Side-chain changes in a nanobody against a DUF1840 protein

The surface this nanobody covered on its target, a DUF1840 domain-containing protein from Burkholderiaceae, consisted of helices that mixed charged and hydrophobic side chains, plus a neighbouring loop. All structures and binding effects here were computed rather than measured, so they may be mistaken.

Target sequence: MLVKFHSNATPDVVMLRDLAGYLLGIIGKRIGSRGVILHDEVGTAIDRLETVLKEDERIAYEHGAVYHPLSRTAEPSGMGLQSRALPFLDMLREARRKDADIIWSA

Starting nanobody: QVQLVESGGGLVQAGGSLRLSCAASGSISNIVRMGWYRQAPGKQRELVAAIFFGIYTSYGDFVKGRFTISRGNAKNTVYLQMNSLSVEDTAVYYCAALSLRSNTDANQYWGQGTQVTVSS

In silico complex, binder last:
Amino acid sequence: MLVKFHSNATPDVVMLRDLAGYLLGIIGKRIGSRGVILHDEVGTAIDRLETVLKEDERIAYEHGAVYHPLSRTAEPSGMGLQSRALPFLDMLREARRKDADIIWSA
Amino acid sequence: QVQLVESGGGLVQAGGSLRLSCAASGSISNIVRMGWYRQAPGKQRELVAAIFFGIYTSYGDFVKGRFTISRGNAKNTVYLQMNSLSVEDTAVYYCAALSLRSNTDANQYWGQGTQVTVSS
Repeated sequence: MLVKFHSNATPDVVMLRDLAGYLLGIIGKRIGSRGVILHDEVGTAIDRLETVLKEDERIAYEHGAVYHPLSRTAEPSGMGLQSRALPFLDMLREARRKDADIIWSA
Repeated sequence: QVQLVESGGGLVQAGGSLRLSCAASGSISNIVRMGWYRQAPGKQRELVAAIFFGIYTSYGDFVKGRFTISRGNAKNTVYLQMNSLSVEDTAVYYCAALSLRSNTDANQYWGQGTQVTVSS
């Protein structure tokens, strides 16, 4: 099942529901059938996402090639969570720069 | 500060079942993810199962539907039901919790671990 994120600031970002649910959960949203990240929430969302991803990277480094919770089930093999989250994080950064909302539908 | 206490490990014959429990205490309101990792001697620690926000679950590929993570009514307890155990499941199983105390402060906490030994 795919989830599509849209913003006037960037091209659409598409990802599997499990990854979308994880990323949205980090920023305090529930995936549902649709939703919004308001332009004034975007800065906080970036901070939370970067902070959690950094901690997950530290855990992986300390324990070697430790599997991230979503690394094997949502994307092609060999991609880490940070790489798979990058398009979404870039969308948030552009939305902040352009003061735009992000909406999604599943 | 988050403290994690595991229980339920032990010796079991191949094909058998065990249920692991983990209780979190301390500053638990900020926990956003709880889960189970395992580590066999000479191997790296690997994800077994995780539950995010009490809703979303993820499993290591090796689980193949044999294990189920669930939470209790409060956010501070998780269970791992392990069925169809094989010798390859022998490891120390660690409870883990990720706490997001502020938008810029995340920490992973670990339990002491509980030994699971599967005999053929």

Numbering runs sequentially along each chain, with no antibody scheme. Every change was made on the nanobody, and the template means the best design so far.

Round 1 tried L98W in CDR3, where the leucine only grazed target V52 and E55. Against the template, the variant ranked far lower for predicted binding. It could not be placed reliably on the target. Despite the leucine's light contact, there may have been too little room for an indole ring.

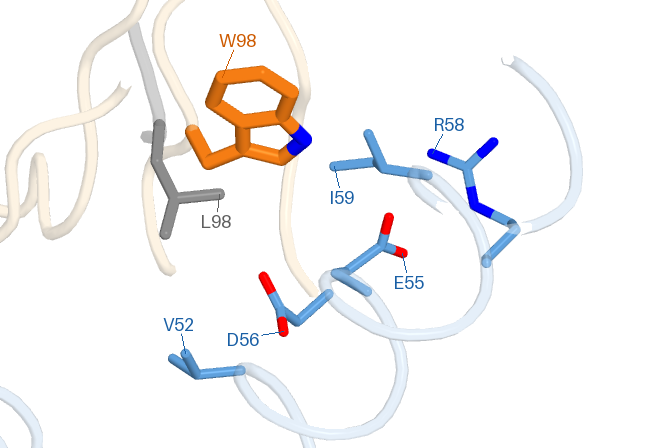
L98W is shown near target V52, E55 and I59, with the old side chain gray, the new one orange and target residues blue. In every panel, a dashed line is a polar contact in that particular model; the discussion ignores those that don't recur across predictions.

Round 2 combined L98I+Q108Y in CDR3. L98 again brushed target V52 and E55, while Q108 rested on target I59 and hydrogen-bonded through its backbone to E55. The computed verdict was a large loss. No dependable pose emerged, and either the branched isoleucine or the bulky tyrosine could have been responsible.

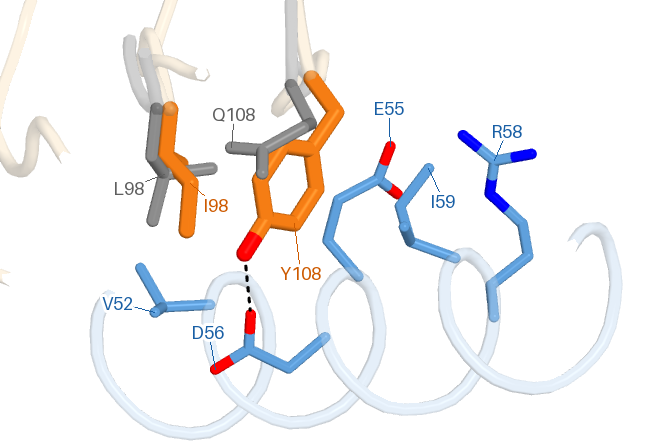
L98I+Q108Y is shown with target V52, E55, R58 and I59.

Round 3 made R33Y+Y56K. In CDR1, R33 had a hydrogen bond to target Y22 and a salt bridge to D56; in CDR2, Y56 touched target G21. The pair rendered the modelled binder less sticky. Its placement was uncertain. Tyrosine cannot form a salt bridge and lysine has no ring, but neither difference was isolated.

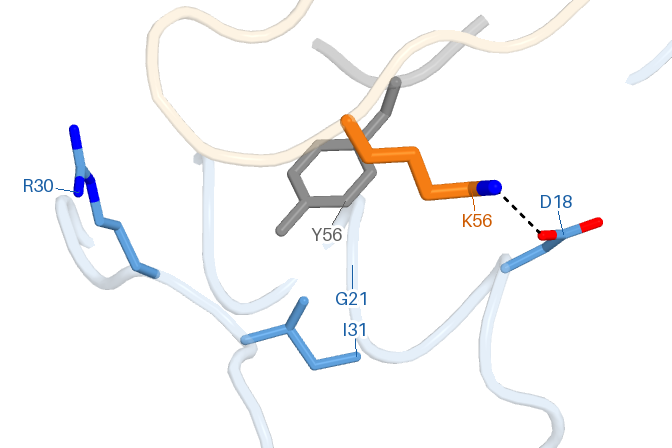
Y56K is shown near target D18, G21, R30 and I31.

Round 4 tested F52T+L100I. F52 in CDR2 lay against target Y22 and P69, and L100 in CDR3 against target R48 and V52. With these changes, predicted binding appeared greatly diminished. The new contacts were unresolved. Both replacements branch close to the backbone and may have reached their partners poorly.

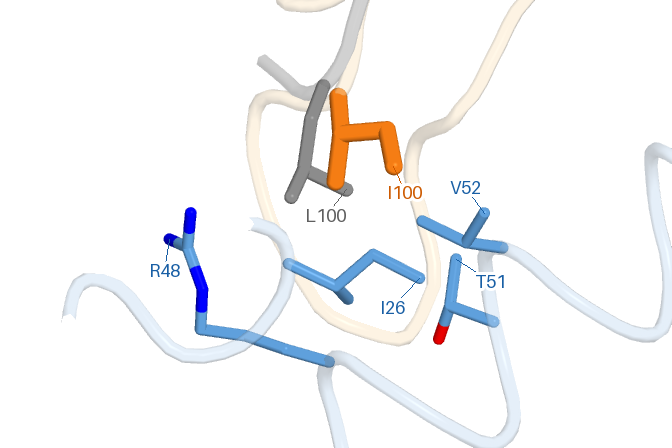
L100I is laid onto the template's pose beside target I26, R48, T51 and V52.

Round 5 made N103F alone. This CDR3 asparagine leaned on target R48 and hydrogen-bonded to it, while its backbone bonded to target T51 and the R48 backbone. The calculations indicated that the change disfavored complex formation. There was no trustworthy pose, but exchanging a small amide for a large ring plausibly disturbed that close approach.

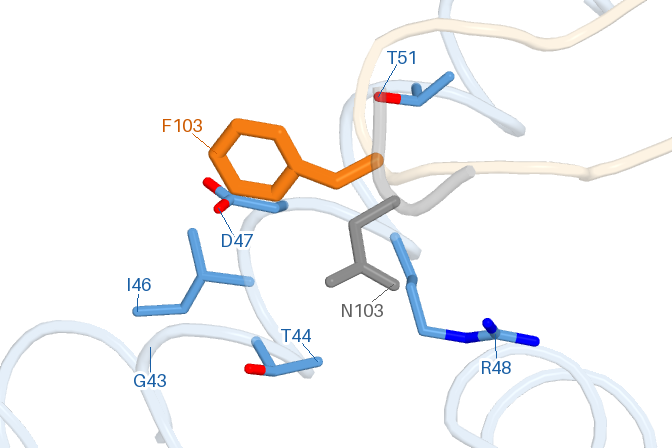
N103F is laid onto the template's pose near target T44, D47, R48 and T51.

Round 6 tried A106R in CDR3, where the alanine's methyl group sat against target T51 and V52. The variant was predicted to lose much of its affinity. No clear binding geometry came back. A long, charged arginine probably could not fit where the loop lay so near the helix.

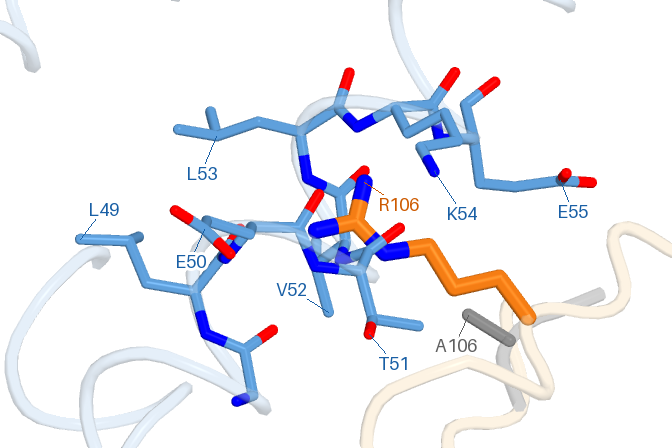
A106R is laid onto the template's pose alongside target T51, V52, K54 and E55.

Round 7 made F52L, replacing the CDR2 ring that touched target Y22 and P69. Compared with the template, the variant ranked higher for predicted binding and was carried forward. L52 kept target Y22 and met G25 in place of P69, so a smaller, still hydrophobic side chain may have suited that helix better. Elsewhere, binder Q44 lost its hydrogen bond to the target A65 backbone, binder D61 its salt bridge to target R72, and binder A106 its contact with target V52. The contacts therefore explained the gain only partly.

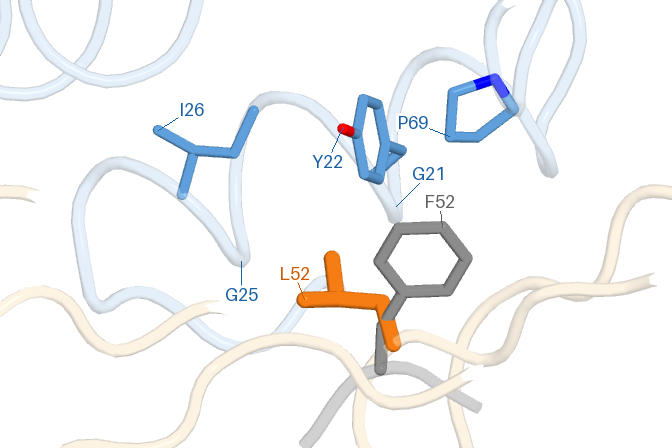
F52L is shown among target Y22, G25, I26 and P69.

Round 8 paired Y56L+N103Q. In the new template, Y56 rested on target D18 and Y22, while N103 touched target R48 and bonded through its backbone to T51. The prediction came back as a heavy loss. The complex was too uncertain to interpret, leaving both the missing ring and the longer amide as possible causes.

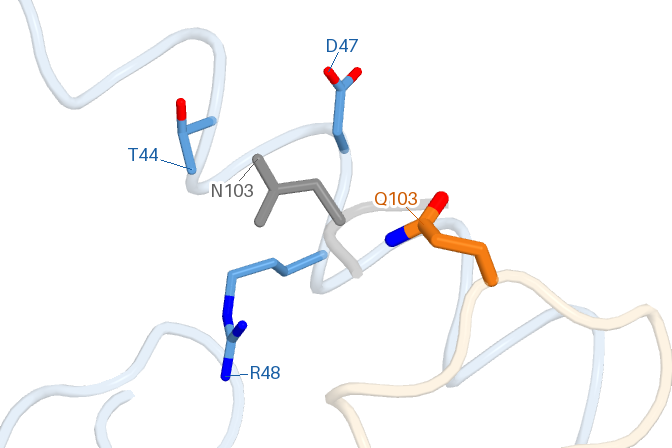
N103Q is laid onto the template's pose near target T44, D47 and R48.

Round 9 tested S58F+A106R. S58 in CDR2 touched target P69 and hydrogen-bonded to its backbone, and A106 sat on target T51. Together they made the binder much less sticky in the prediction. No convincing pose was found. Phenylalanine lacks serine's bonding hydroxyl, but A106R had been very costly alone, so S58F could not be judged separately.

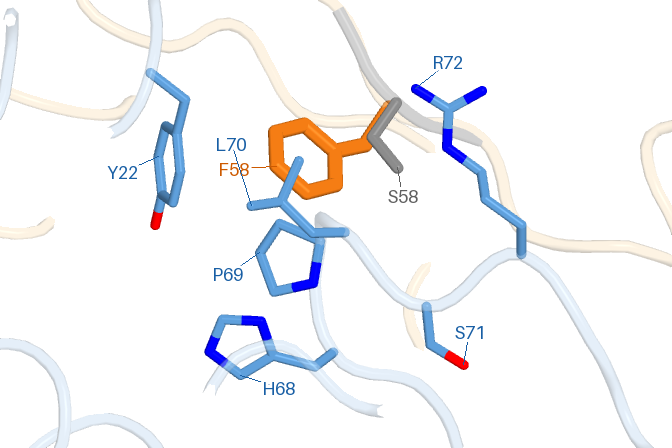
S58F is laid onto the template's pose beside target Y22, H68, P69 and R72.

Round 10 combined Y56I+D105H. Y56 contacted target D18 and Y22, whereas D105 in CDR3 only skimmed target T51. In their presence, computed binding appeared sharply reduced. The variant had no settled placement. It may have missed the tyrosine's broad face, or the aspartate may have helped shape CDR3.

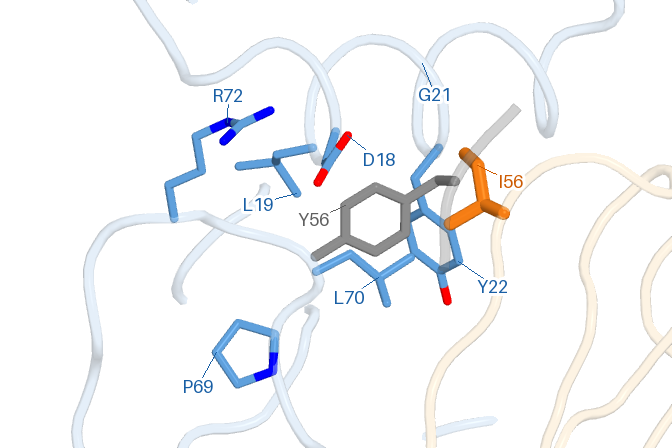
Y56I is shown with target D18, G21, Y22 and P69.

Round 11 tried Y56L+N103Y, replacing the tyrosine on target D18 and Y22 and the asparagine beside target R48 and T51. The calculations indicated that the pair strongly disfavored the complex. New contacts could not be assigned. The result fitted a dislike of aromatic bulk at binder position 103, although Y56L, shared with round 8, was also suspect.

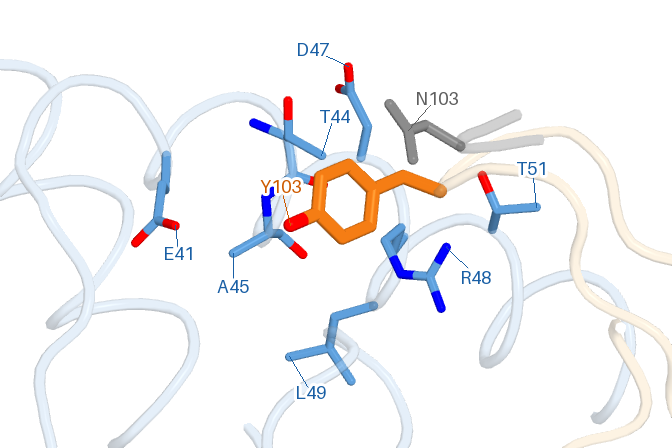
N103Y is laid onto the template's pose near target T44, D47, R48 and T51.

Round 12 made F53Q+N103P. F53 in CDR2 had no consistent target contact in this template, while N103 touched target R48 and had its backbone bond to T51. The variant gained predicted affinity and became the template, with F52L retained.

Q53 lay against target G25 and hydrogen-bonded to its backbone. P103 touched target T44 and R48, kept the T51 bond, and restored the backbone-to-backbone bond with R48. Binder L52 also reached target I26, and binder Y56 bonded to the backbone of target I31. Proline restricts backbone motion and may have held CDR3 in a suitable shape, while glutamine offered a polar partner that phenylalanine could not. Neither could be credited alone.

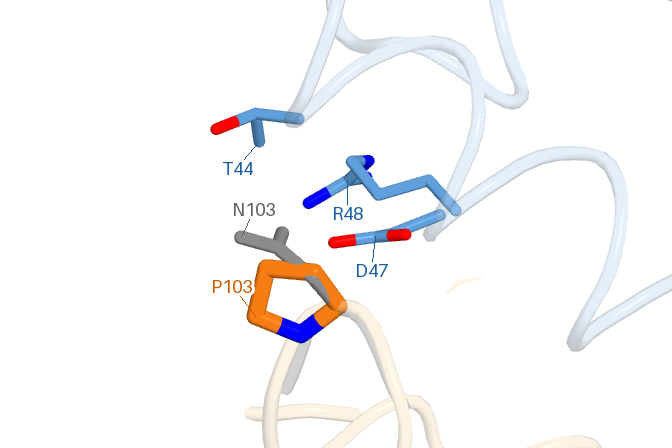
N103P is shown beside target T44, D47 and R48.

Round 13 tested A50L+Q108N. A50 in CDR2 had no regular partner on the target; Q108 lay along target E55 and I59, with a backbone hydrogen bond to E55. Benchmarked against the template, the variant ranked far lower for computed binding. Its pose was unreliable. Leucine might have crowded the nanobody's own residues, or asparagine might have been too short to cover the helix.

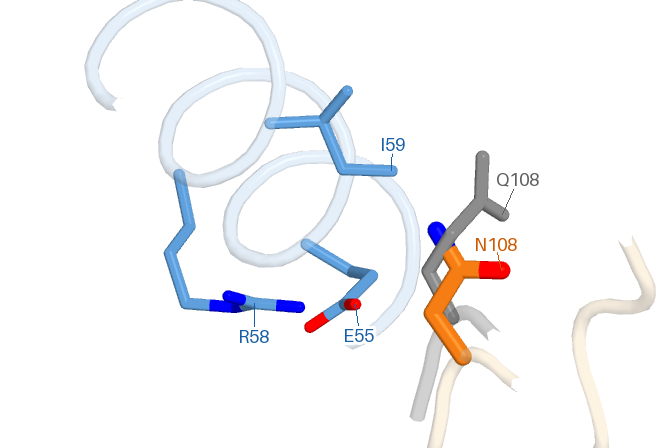
Q108N is shown with target E55, R58 and I59.

Round 14 paired T57S+Q108L. T57 in CDR2 made no lasting target contact, and Q108 still engaged target E55 and I59. The predicted verdict was a large loss. S57 likewise found no partner. L108 kept target I59 but lost both the packing and the backbone bond with E55, while binder Y37 picked up I59. This suggested that glutamine suited the acidic neighbour better than leucine did, though an indirect effect of T57S remained possible.

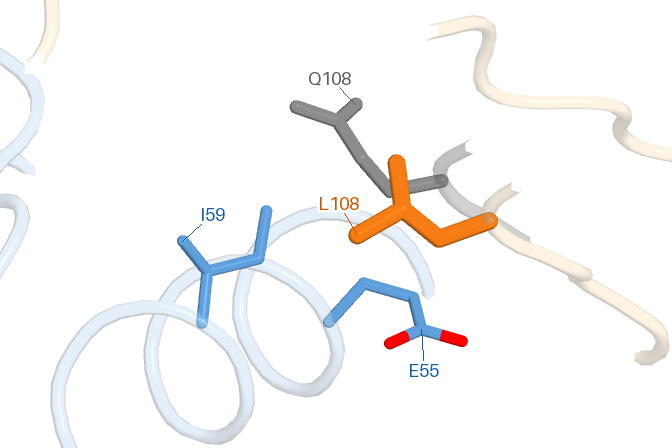
Q108L is shown next to target E55 and I59.

Round 15 made R33W+N107K. R33 held its hydrogen bond to target Y22 and salt bridge to D56, and N107 in CDR3 just brushed target E55. These changes rendered the modelled binder far stickier, and both joined the template.

The pose shifted, with W33 settling on target I59 and V66 and K107 making no consistent contact. Binder V32 gained target Y22 and V52, and binder Y37 gained target H63. In exchange, binder Q44 left target G64, and binder L52 left target G25 and I26. Covering hydrophobic surface with a broad indole plausibly outweighed the salt bridge, whose charged partners pay a price for leaving water. The lysine's charge could also have helped near the acidic helix, so the credit stayed with the pair.

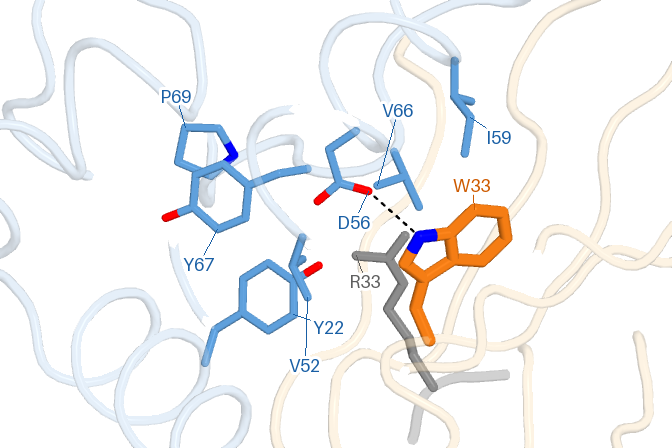
R33W is shown among target Y22, D56, I59 and V66.

Round 16 tried Y56I+T104E. Y56 now rested on target D18, and T104 in CDR3 on target D47. With both present, predicted binding appeared diminished. I56 touched target D18, G21 and Y22, but E104 brought a negative charge close to target D47, and binder P103 lost its backbone bond to target R48. Repulsion between the acids probably unsettled CDR3, although Y56I may have contributed.

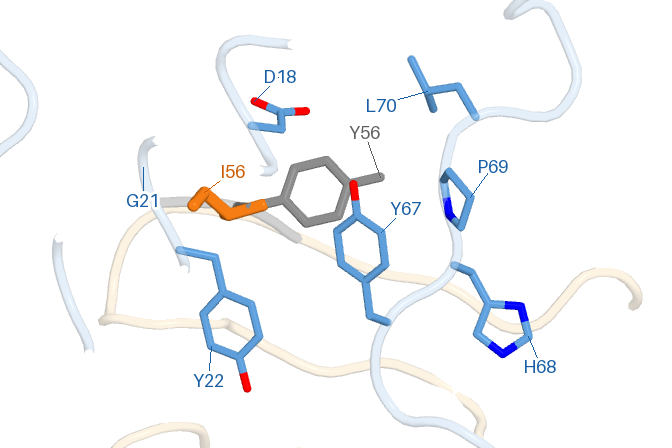
Y56I is shown near target D18, G21, Y22 and Y67.

The best design overall came from round 15. It carried R33W+F52L+F53Q+N103P+N107K, ranked far above the start for predicted binding, and had a confidently modelled interface.

Final nanobody: QVQLVESGGGLVQAGGSLRLSCAASGSISNIVWMGWYRQAPGKQRELVAAILQGIYTSYGDFVKGRFTISRGNAKNTVYLQMNSLSVEDTAVYYCAALSLRSPTDAKQYWGQGTQVTVSS

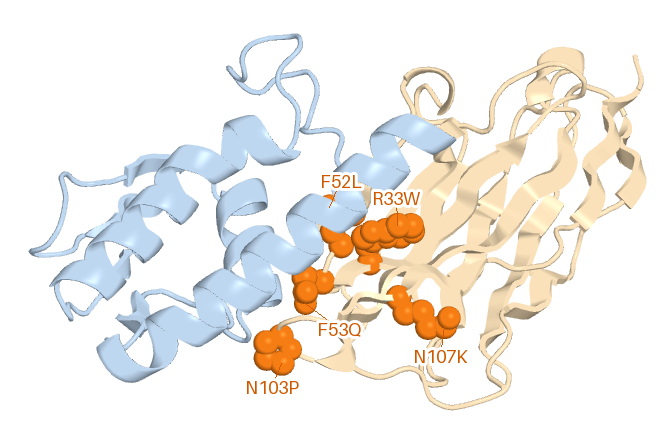
The whole final complex is shown with the target pale blue, the binder pale orange and side chains that differ from the start as orange spheres.

For this target, the predictions favored hydrophobic coverage supported by backbone hydrogen bonds. In CDR1 that meant tryptophan at 33 over target I59 and V66, tested only alongside K107, with V32 on target Y22 and V52. In CDR2 they favored leucine over phenylalanine at 52, the only gain isolated to one change, and glutamine at 53 near target Y22 and G25. The best design also kept tyrosine at 56 against target D18 and a small hydroxyl at 58, bonded to the backbone of target V66 and H68. Binder framework residues Y37, R45, L47 and W110 covered the stretch from target H63 to H68.

Along the helix running through target T44 to I59, the predictions favored a closely fitting CDR3: leucines at 98 and 100, compact proline at 103, uncharged threonine at 104, alanine at 106 and glutamine at 108. Several of these preferences rested only on paired changes. The clearest things to avoid were tryptophan at 98, phenylalanine at 103 and arginine at 106. Less directly, the predictions also argued against replacing Y56 or Q108, and against placing an acid at 104 beside target D47.